# Substitutions in a minibinder against a GIY-YIG nuclease superfamily protein

The starting design is an 80-residue minibinder that lays a strand and a helix against its target, a GIY-YIG nuclease superfamily protein from Hyphomicrobiales.

Target sequence: MDGAYVYILKCADGSYYAGTARDGLQRRVDEHNAGSFGGYTALRRPVALVFSQWFERVTDAIAAERQIKGWSRAKRKL

Starting binder sequence: QLFFKDAKGEKIEATILDLDAKEEKNYVRYSLQIKAFGKGKDYPLEPEILLPKKNRGLLPEIIEETVFIAVRLLAAMLNQ

Binder strand 5 pairs with a target strand, with backbone hydrogen bonds from Glu48 and Leu50 to target Leu49, Phe51 and Ser52. On the binder helix, Glu61 and Glu65 form salt bridges with target Lys10, while Ile69, Ala70 and Leu73 gather around target Phe51, and Arg72 rests on target Trp71 and Leu78. From strand 3, binder Tyr27 reaches the target helix bearing Gln26, Val29 and Asp30.

All structures here, and all verdicts on binding, come from computation rather than measurement. Each candidate makes its substitutions in the best design so far.

## Candidate 1: Glu48Leu + Glu61Asp + Arg72Leu

What happens when two charged residues become leucine and a glutamate is shortened?

Result: The candidate ranks far worse and is set aside. Leu48 lacks the backbone hydrogen bonds to target Phe51 and Ser52, and Asp61 loses the salt bridge to target Lys10, perhaps through its shorter reach. Leu72 keeps target Trp71 but not Leu78. Any of these losses could contribute.

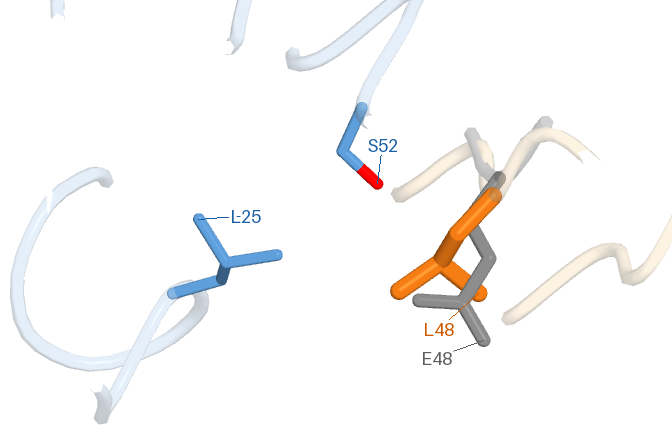
Glu48Leu is shown with the old side chain in gray, the new one in orange, and target Leu25 and Ser52 in blue. Each close-up shows one of several predicted models, with close polar atoms joined by dashes; the text follows the consensus of the predictions, so the two can differ.

## Candidate 2: Phe68Met

How does a flexible methionine compare with an aromatic ring on the helix?

Result: Predicted binding is about the same, so Phe68 stays. The ring only grazes target Lys77 and Leu78, and methionine finds no lasting contact, so there seems little to lose.

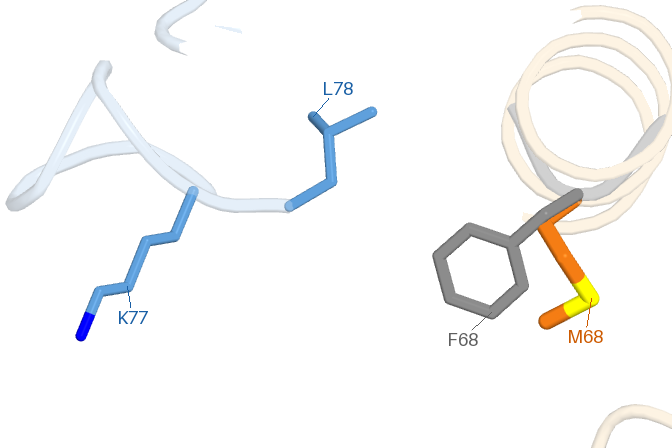
Phe68Met appears beside target Lys77 and Leu78.

## Candidate 3: Asn55Gln

Does lengthening a loop amide by one carbon matter?

Result: The substitution is expected to help and is carried forward. Asn55 has no stable partner, whereas Gln55 lies against target Pro46, plausibly thanks to its extra reach. Elsewhere, binder Arg29 gains a hydrogen bond to target Gln26, and binder Glu48 loses its backbone bond to target Ser52.

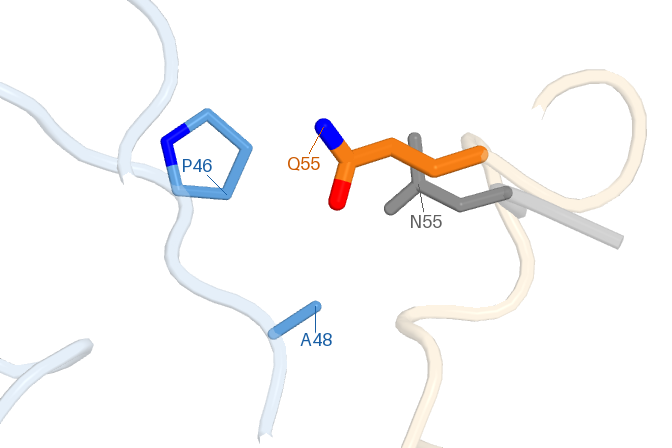
Asn55Gln is drawn with target Pro46 and Ala48.

## Candidate 4: Asn26Val + Gln55Ala + Met77Leu

What follows from making two loop positions nonpolar and putting leucine on the helix?

Result: This candidate is predicted to bind far more weakly and is dropped. Ala55 gives up target Pro46, and neither Val26 nor Leu77 engages the target. Binder Glu61 also loses its salt bridge to target Lys10, and binder Thr66 its packing against target Val50, suggesting a wider disturbance.

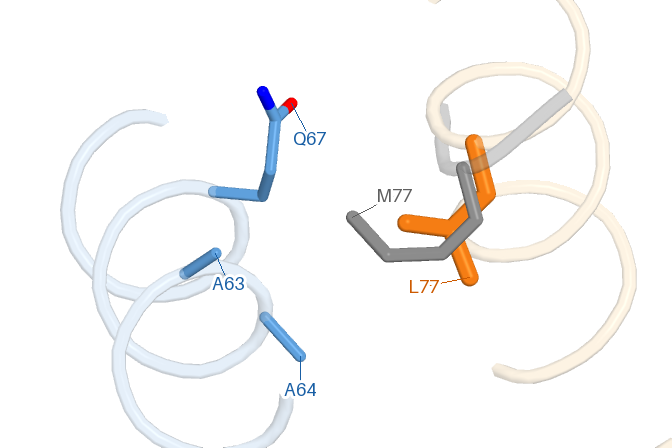
Met77Leu is shown near target Ala63, Ala64 and Gln67.

## Candidate 5: Glu24Tyr + Ile69Met + Arg72Val

How does a loop tyrosine fare alongside methionine and valine on the helix?

Result: The combination underperforms badly in silico and is not kept. Met69 adds target Tyr16 and Val50 to its contacts, and Val72 still meets target Trp71, while Tyr24 has no steady partner. Binder Arg29 loses its bond to target Gln26, and binder Phe68 leaves target Leu78. Broader contact at one position does not guarantee a better design.

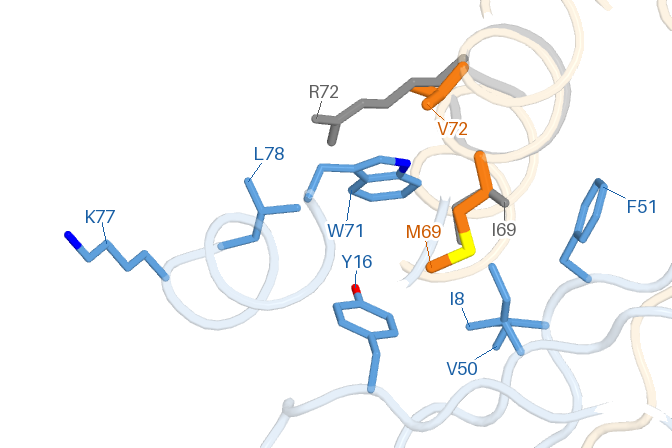
Ile69Met and Arg72Val appear with target residues including Ile8, Tyr16, Val50, Phe51 and Trp71.

## Candidate 6: Arg29Tyr + Leu50Val + Gln80Val

What do a tyrosine on strand 3 and valines on strand 5 and at the chain's end do?

Result: Together they are computed to be strongly unfavorable and are discarded. Tyr29 replaces a hydrogen bond to target Gln26 with packing. The shorter Val50 stays paired with target Leu49 but no longer reaches Gln26, and Val80 loses a faint touch on target Gln67. A looser hold around target Gln26 may be involved.

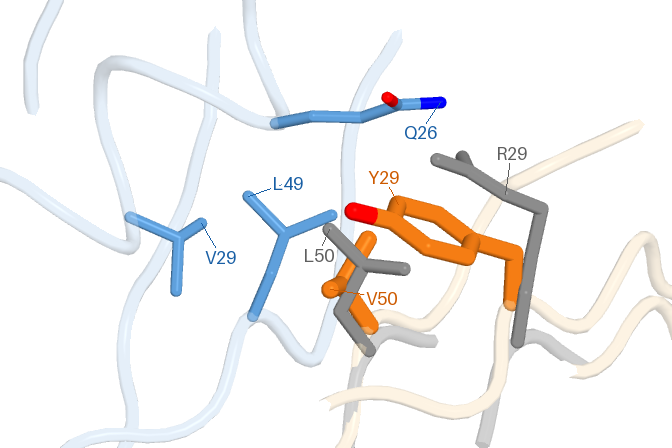
Leu50Val and Arg29Tyr are drawn with target Gln26, Val29 and Leu49.

## Candidate 7: Tyr27Met + Leu73Ile

How does the design respond to methionine on strand 3 and isoleucine on the helix?

Result: It ranks far worse, leaving the best design so far unchanged. Met27 keeps only target Gln26, losing Val29 and the hydrogen bonds to Asp30 and Asn33. Ile73, branched nearer the backbone, trades target Ala64 for Trp71. This pair alone cannot show which change is costly.

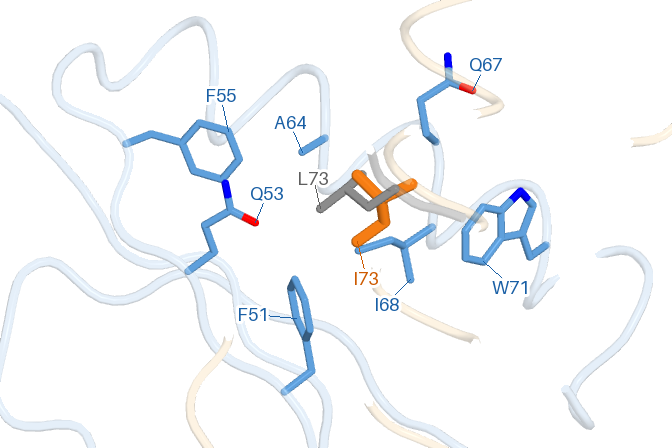
Leu73Ile is shown among target residues including Phe51, Ala64, Ile68 and Trp71.

## Candidate 8: Ser31Thr

Does an extra methyl group on strand 3 make a difference?

Result: The ranking hardly moves, and Ser31 remains. Neither side chain holds a contact with the target, which probably explains the indifference.

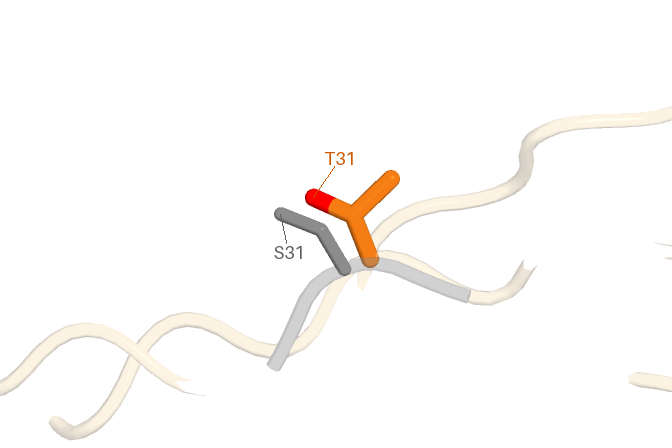
Ser31Thr is shown with no target residue close enough to draw.

## Candidate 9: Arg72Tyr

What happens when an aromatic ring replaces arginine beside target Trp71?

Result: The substitution is expected to hurt, so Arg72 stays. Tyr72 keeps target Trp71 and adds Gln67, and binder Phe68 and Ile69 now meet the tryptophan too. These gains do not explain the decline. Arginine's long chain and flat, charged tip may simply suit this site.

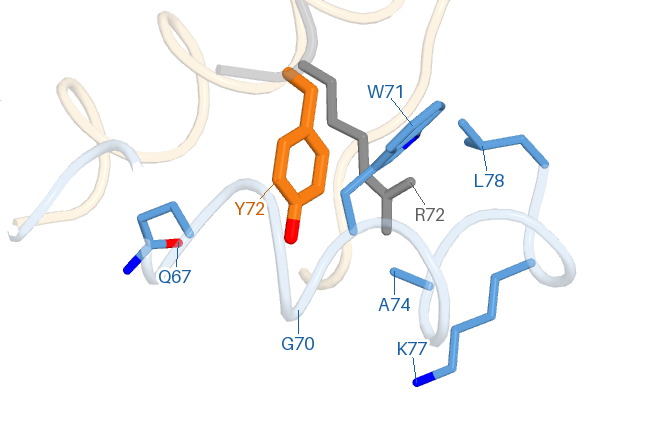
Arg72Tyr appears with target residues including Gln67, Trp71 and Leu78.

## Candidate 10: Lys5Arg + Glu48Gln + Leu50Ile

What comes of three conservative substitutions, two of them on the pairing strand?

Result: The candidate is predicted to bind more tightly and becomes the best design so far. Ile50 retains leucine's contacts and adds target Leu25. Gln48 makes a backbone hydrogen bond with target Phe51, where Glu48 had been only brushing the strand. Binder Glu24 settles against target Gln26, while Arg5 has no steady contact. A closer strand fit is a plausible cause, though no substitution is isolated.

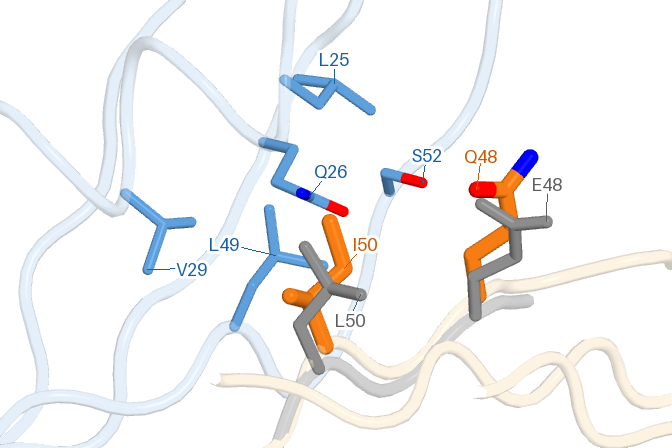
Leu50Ile and Glu48Gln are drawn with target Leu25, Gln26, Val29, Leu49 and Ser52.

## Candidate 11: Arg29Asn + Ala70Gly

How do smaller residues on strand 3 and the helix perform?

Result: They outperform the best design so far in silico, and both are carried forward. Asn29 hydrogen-bonds to target Gln26, which Arg29 by this stage only skims. Gly70 has less contact with target Phe51, but binder Met77 now reaches target Phe55. Binder Gln48 switches its backbone bond from target Phe51 to Ser52, and binder Ala76 leaves target Gln67. The new polar contact, a resettled helix or both may account for the gain.

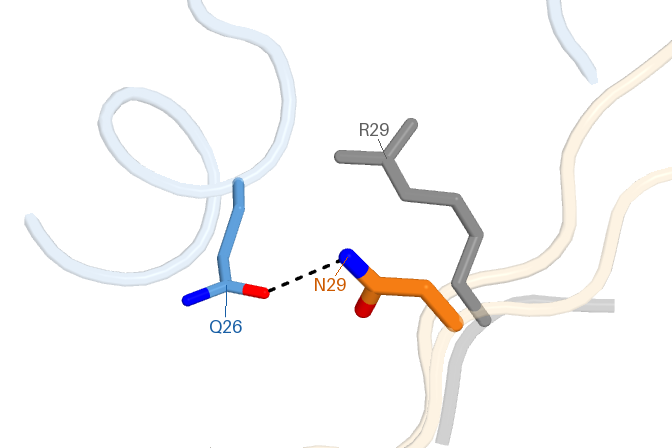
Arg29Asn is shown beside target Gln26.

## Candidate 12: Tyr27Ser

What is the effect of shrinking an interface tyrosine to serine?

Result: The substitution is computed to be roughly neutral, and Tyr27 is retained. Serine gives up the ring's packing and the hydrogen bonds to target Asp30 and Asn33. It bonds to target Gln26 instead, as binder Asn29 stops doing so. Tyrosine's broad contact seems less essential than it looks.

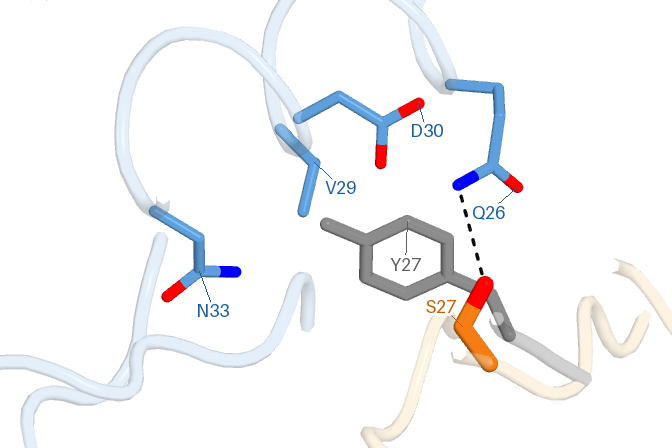
Tyr27Ser appears with target Gln26, Val29, Asp30 and Asn33.

## Candidate 13: Leu51Glu + Phe68Gln

What if two hydrophobic side chains turn polar?

Result: Predicted binding is much weaker, and neither substitution is kept. Position 51 only grazes target Ala48 either way. Gln68 loses the packing that Phe68 has with target Leu78, and binder Met77 parts from target Phe55. Since methionine was tolerated at 68 earlier, the cost may lie in polarity there or in a charge unsettling strand 5.

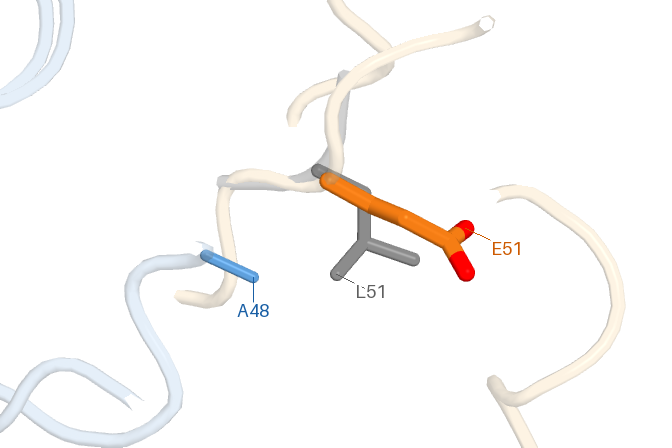
Leu51Glu is drawn next to target Ala48.

## Candidate 14: Glu46Ser

Does removing a negative charge from the loop before strand 5 matter?

Result: The two designs rank about level, so Glu46 stays. Both residues make only glancing contact with target Ser52, suggesting that this charge contributes little.

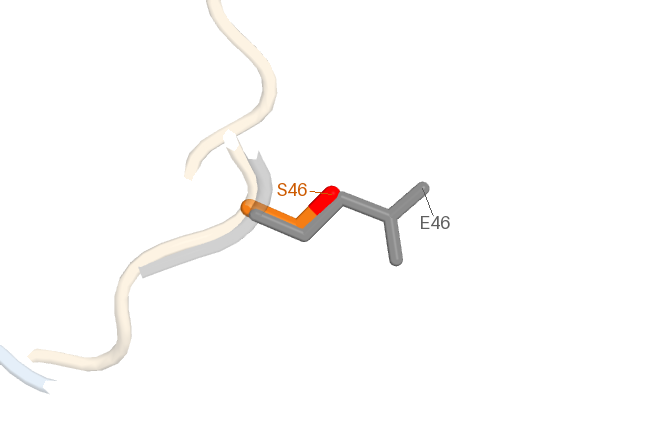
Glu46Ser is shown without target residues, none being near enough to draw.

## Candidate 15: Tyr27Ser + Glu46Thr

How does serine at 27 behave when paired with a loop threonine?

Result: Expected binding is essentially unchanged, and the pair is not adopted. Ser27 again takes over the bond to target Gln26 from binder Asn29. Thr46 has no lasting partner, and binder Ile50 slips off target Leu25 without evident cost. Both substituted positions appear tolerant.

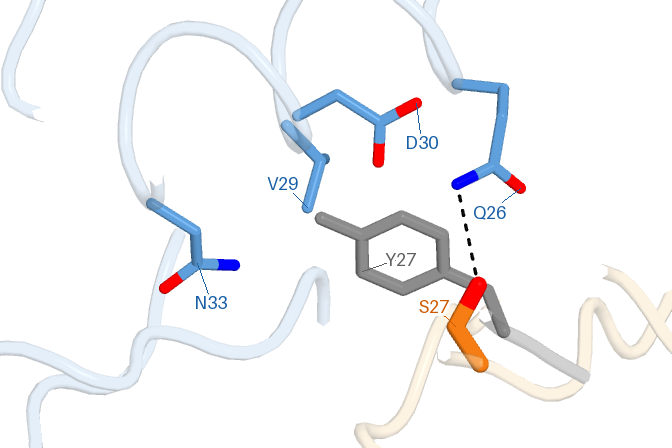
Tyr27Ser is seen alongside target Gln26, Val29, Asp30 and Asn33.

## Candidate 16: Gln48Glu

What does restoring the original glutamate on strand 5 do?

Result: It makes little difference in silico, and Gln48 remains. The backbone hydrogen bond to target Ser52 survives, although binder Glu24 loses its packing against target Gln26. This hints that Glu48Gln was not the main source of the gain in candidate 10.

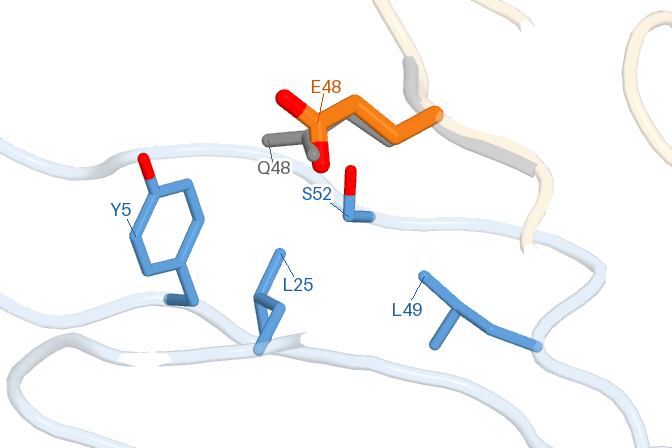
Gln48Glu appears with target Tyr5, Leu25, Leu49 and Ser52.

## Candidate 17: Asn29Arg + Ile50Leu + Arg72Lys

How do two reversions fare together with lysine on the helix?

Result: They are expected to hurt considerably and are left behind. Arg29 still bonds to target Gln26, and Lys72 still meets target Trp71, but Leu50 lacks isoleucine's contacts with target Leu25 and Val29. Binder Glu24 and Met77 also lose their packing. Poorer filling at 50 is a plausible contributor, although the other substitutions may share the blame.

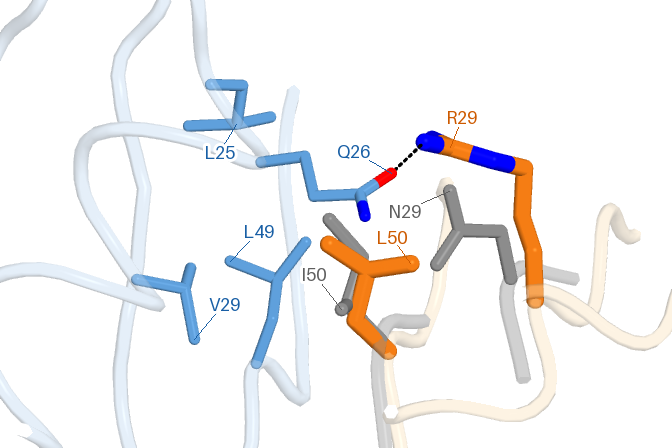
Ile50Leu and Asn29Arg are shown with target Leu25, Gln26, Val29 and Leu49.

## Candidate 18: Tyr27Ile + Leu73His

What happens with isoleucine on strand 3 and histidine on the helix?

Result: The candidate ranks far worse and is dropped. Ile27 contacts only target Gln26. His73 keeps target Phe51 and Ala64 and gains Phe55, but loses Ile68 and Trp71. Binder Pro47, Ile50 and Pro52 lose target Phe51, Leu25 and Ala48, respectively. Because position 27 tolerates serine, suspicion falls on a polar ring in the hydrophobic site at 73, though isoleucine at 27 is not cleared.

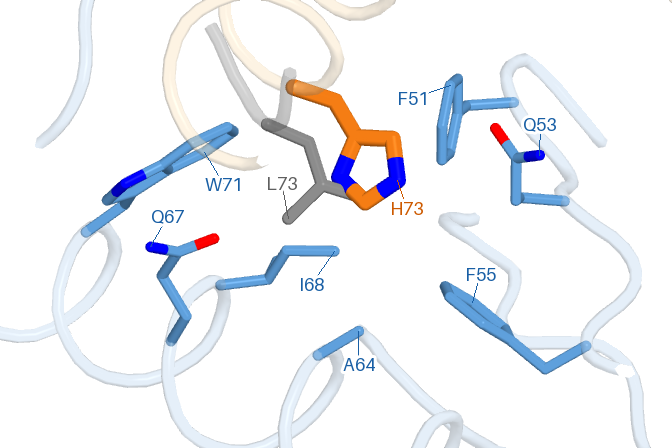
Leu73His is drawn among target residues including Phe51, Phe55, Ala64, Ile68 and Trp71.

## The final design

Candidate 11 is the overall best, carrying Lys5Arg + Arg29Asn + Glu48Gln + Leu50Ile + Asn55Gln + Ala70Gly. It ranks far better than the starting design, and its interface is predicted with confidence.

Final binder sequence: QLFFRDAKGEKIEATILDLDAKEEKNYVNYSLQIKAFGKGKDYPLEPQIILPKKQRGLLPEIIEETVFIGVRLLAAMLNQ

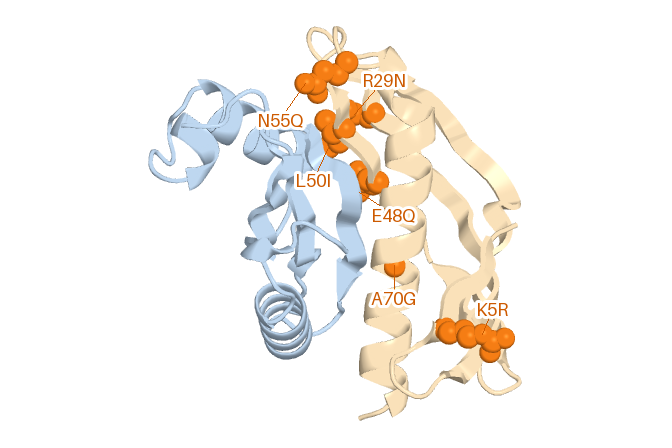
The whole final complex shows the target in pale blue, the binder in pale orange, and side chains that differ from the start as orange spheres.

## What this target wants from a binder

The predictions favor a binder strand hydrogen-bonded along target Leu49 to Ser52. Binder position 48 accepts glutamine or glutamate. At 50, the best designs carry isoleucine, which reaches target Leu25 and Val29. Nearby, they have a short amide at binder 29 for target Gln26. Glutamine at binder 55, able to reach target Pro46, is the only substitution predicted to help when made alone.

On the helix, the favored arrangement has binder Glu61 and Glu65 facing target Lys10, Ile69 and Leu73 covering target Phe51, and Arg72 against target Trp71. Hydrophobic binder Phe68 and Met77 extend this surface to target Leu78 and Phe55, and glycine is accommodated at binder 70.

The predictions argue against replacing binder Arg72, most directly with tyrosine. With less certainty, because these substitutions come in groups, they also discourage replacing Leu73, shortening positions 50, 55 or 61, and making 51 and 68 polar. Small hydroxyl residues at binder 27, 31 and 46 are tolerated but bring no expected gain.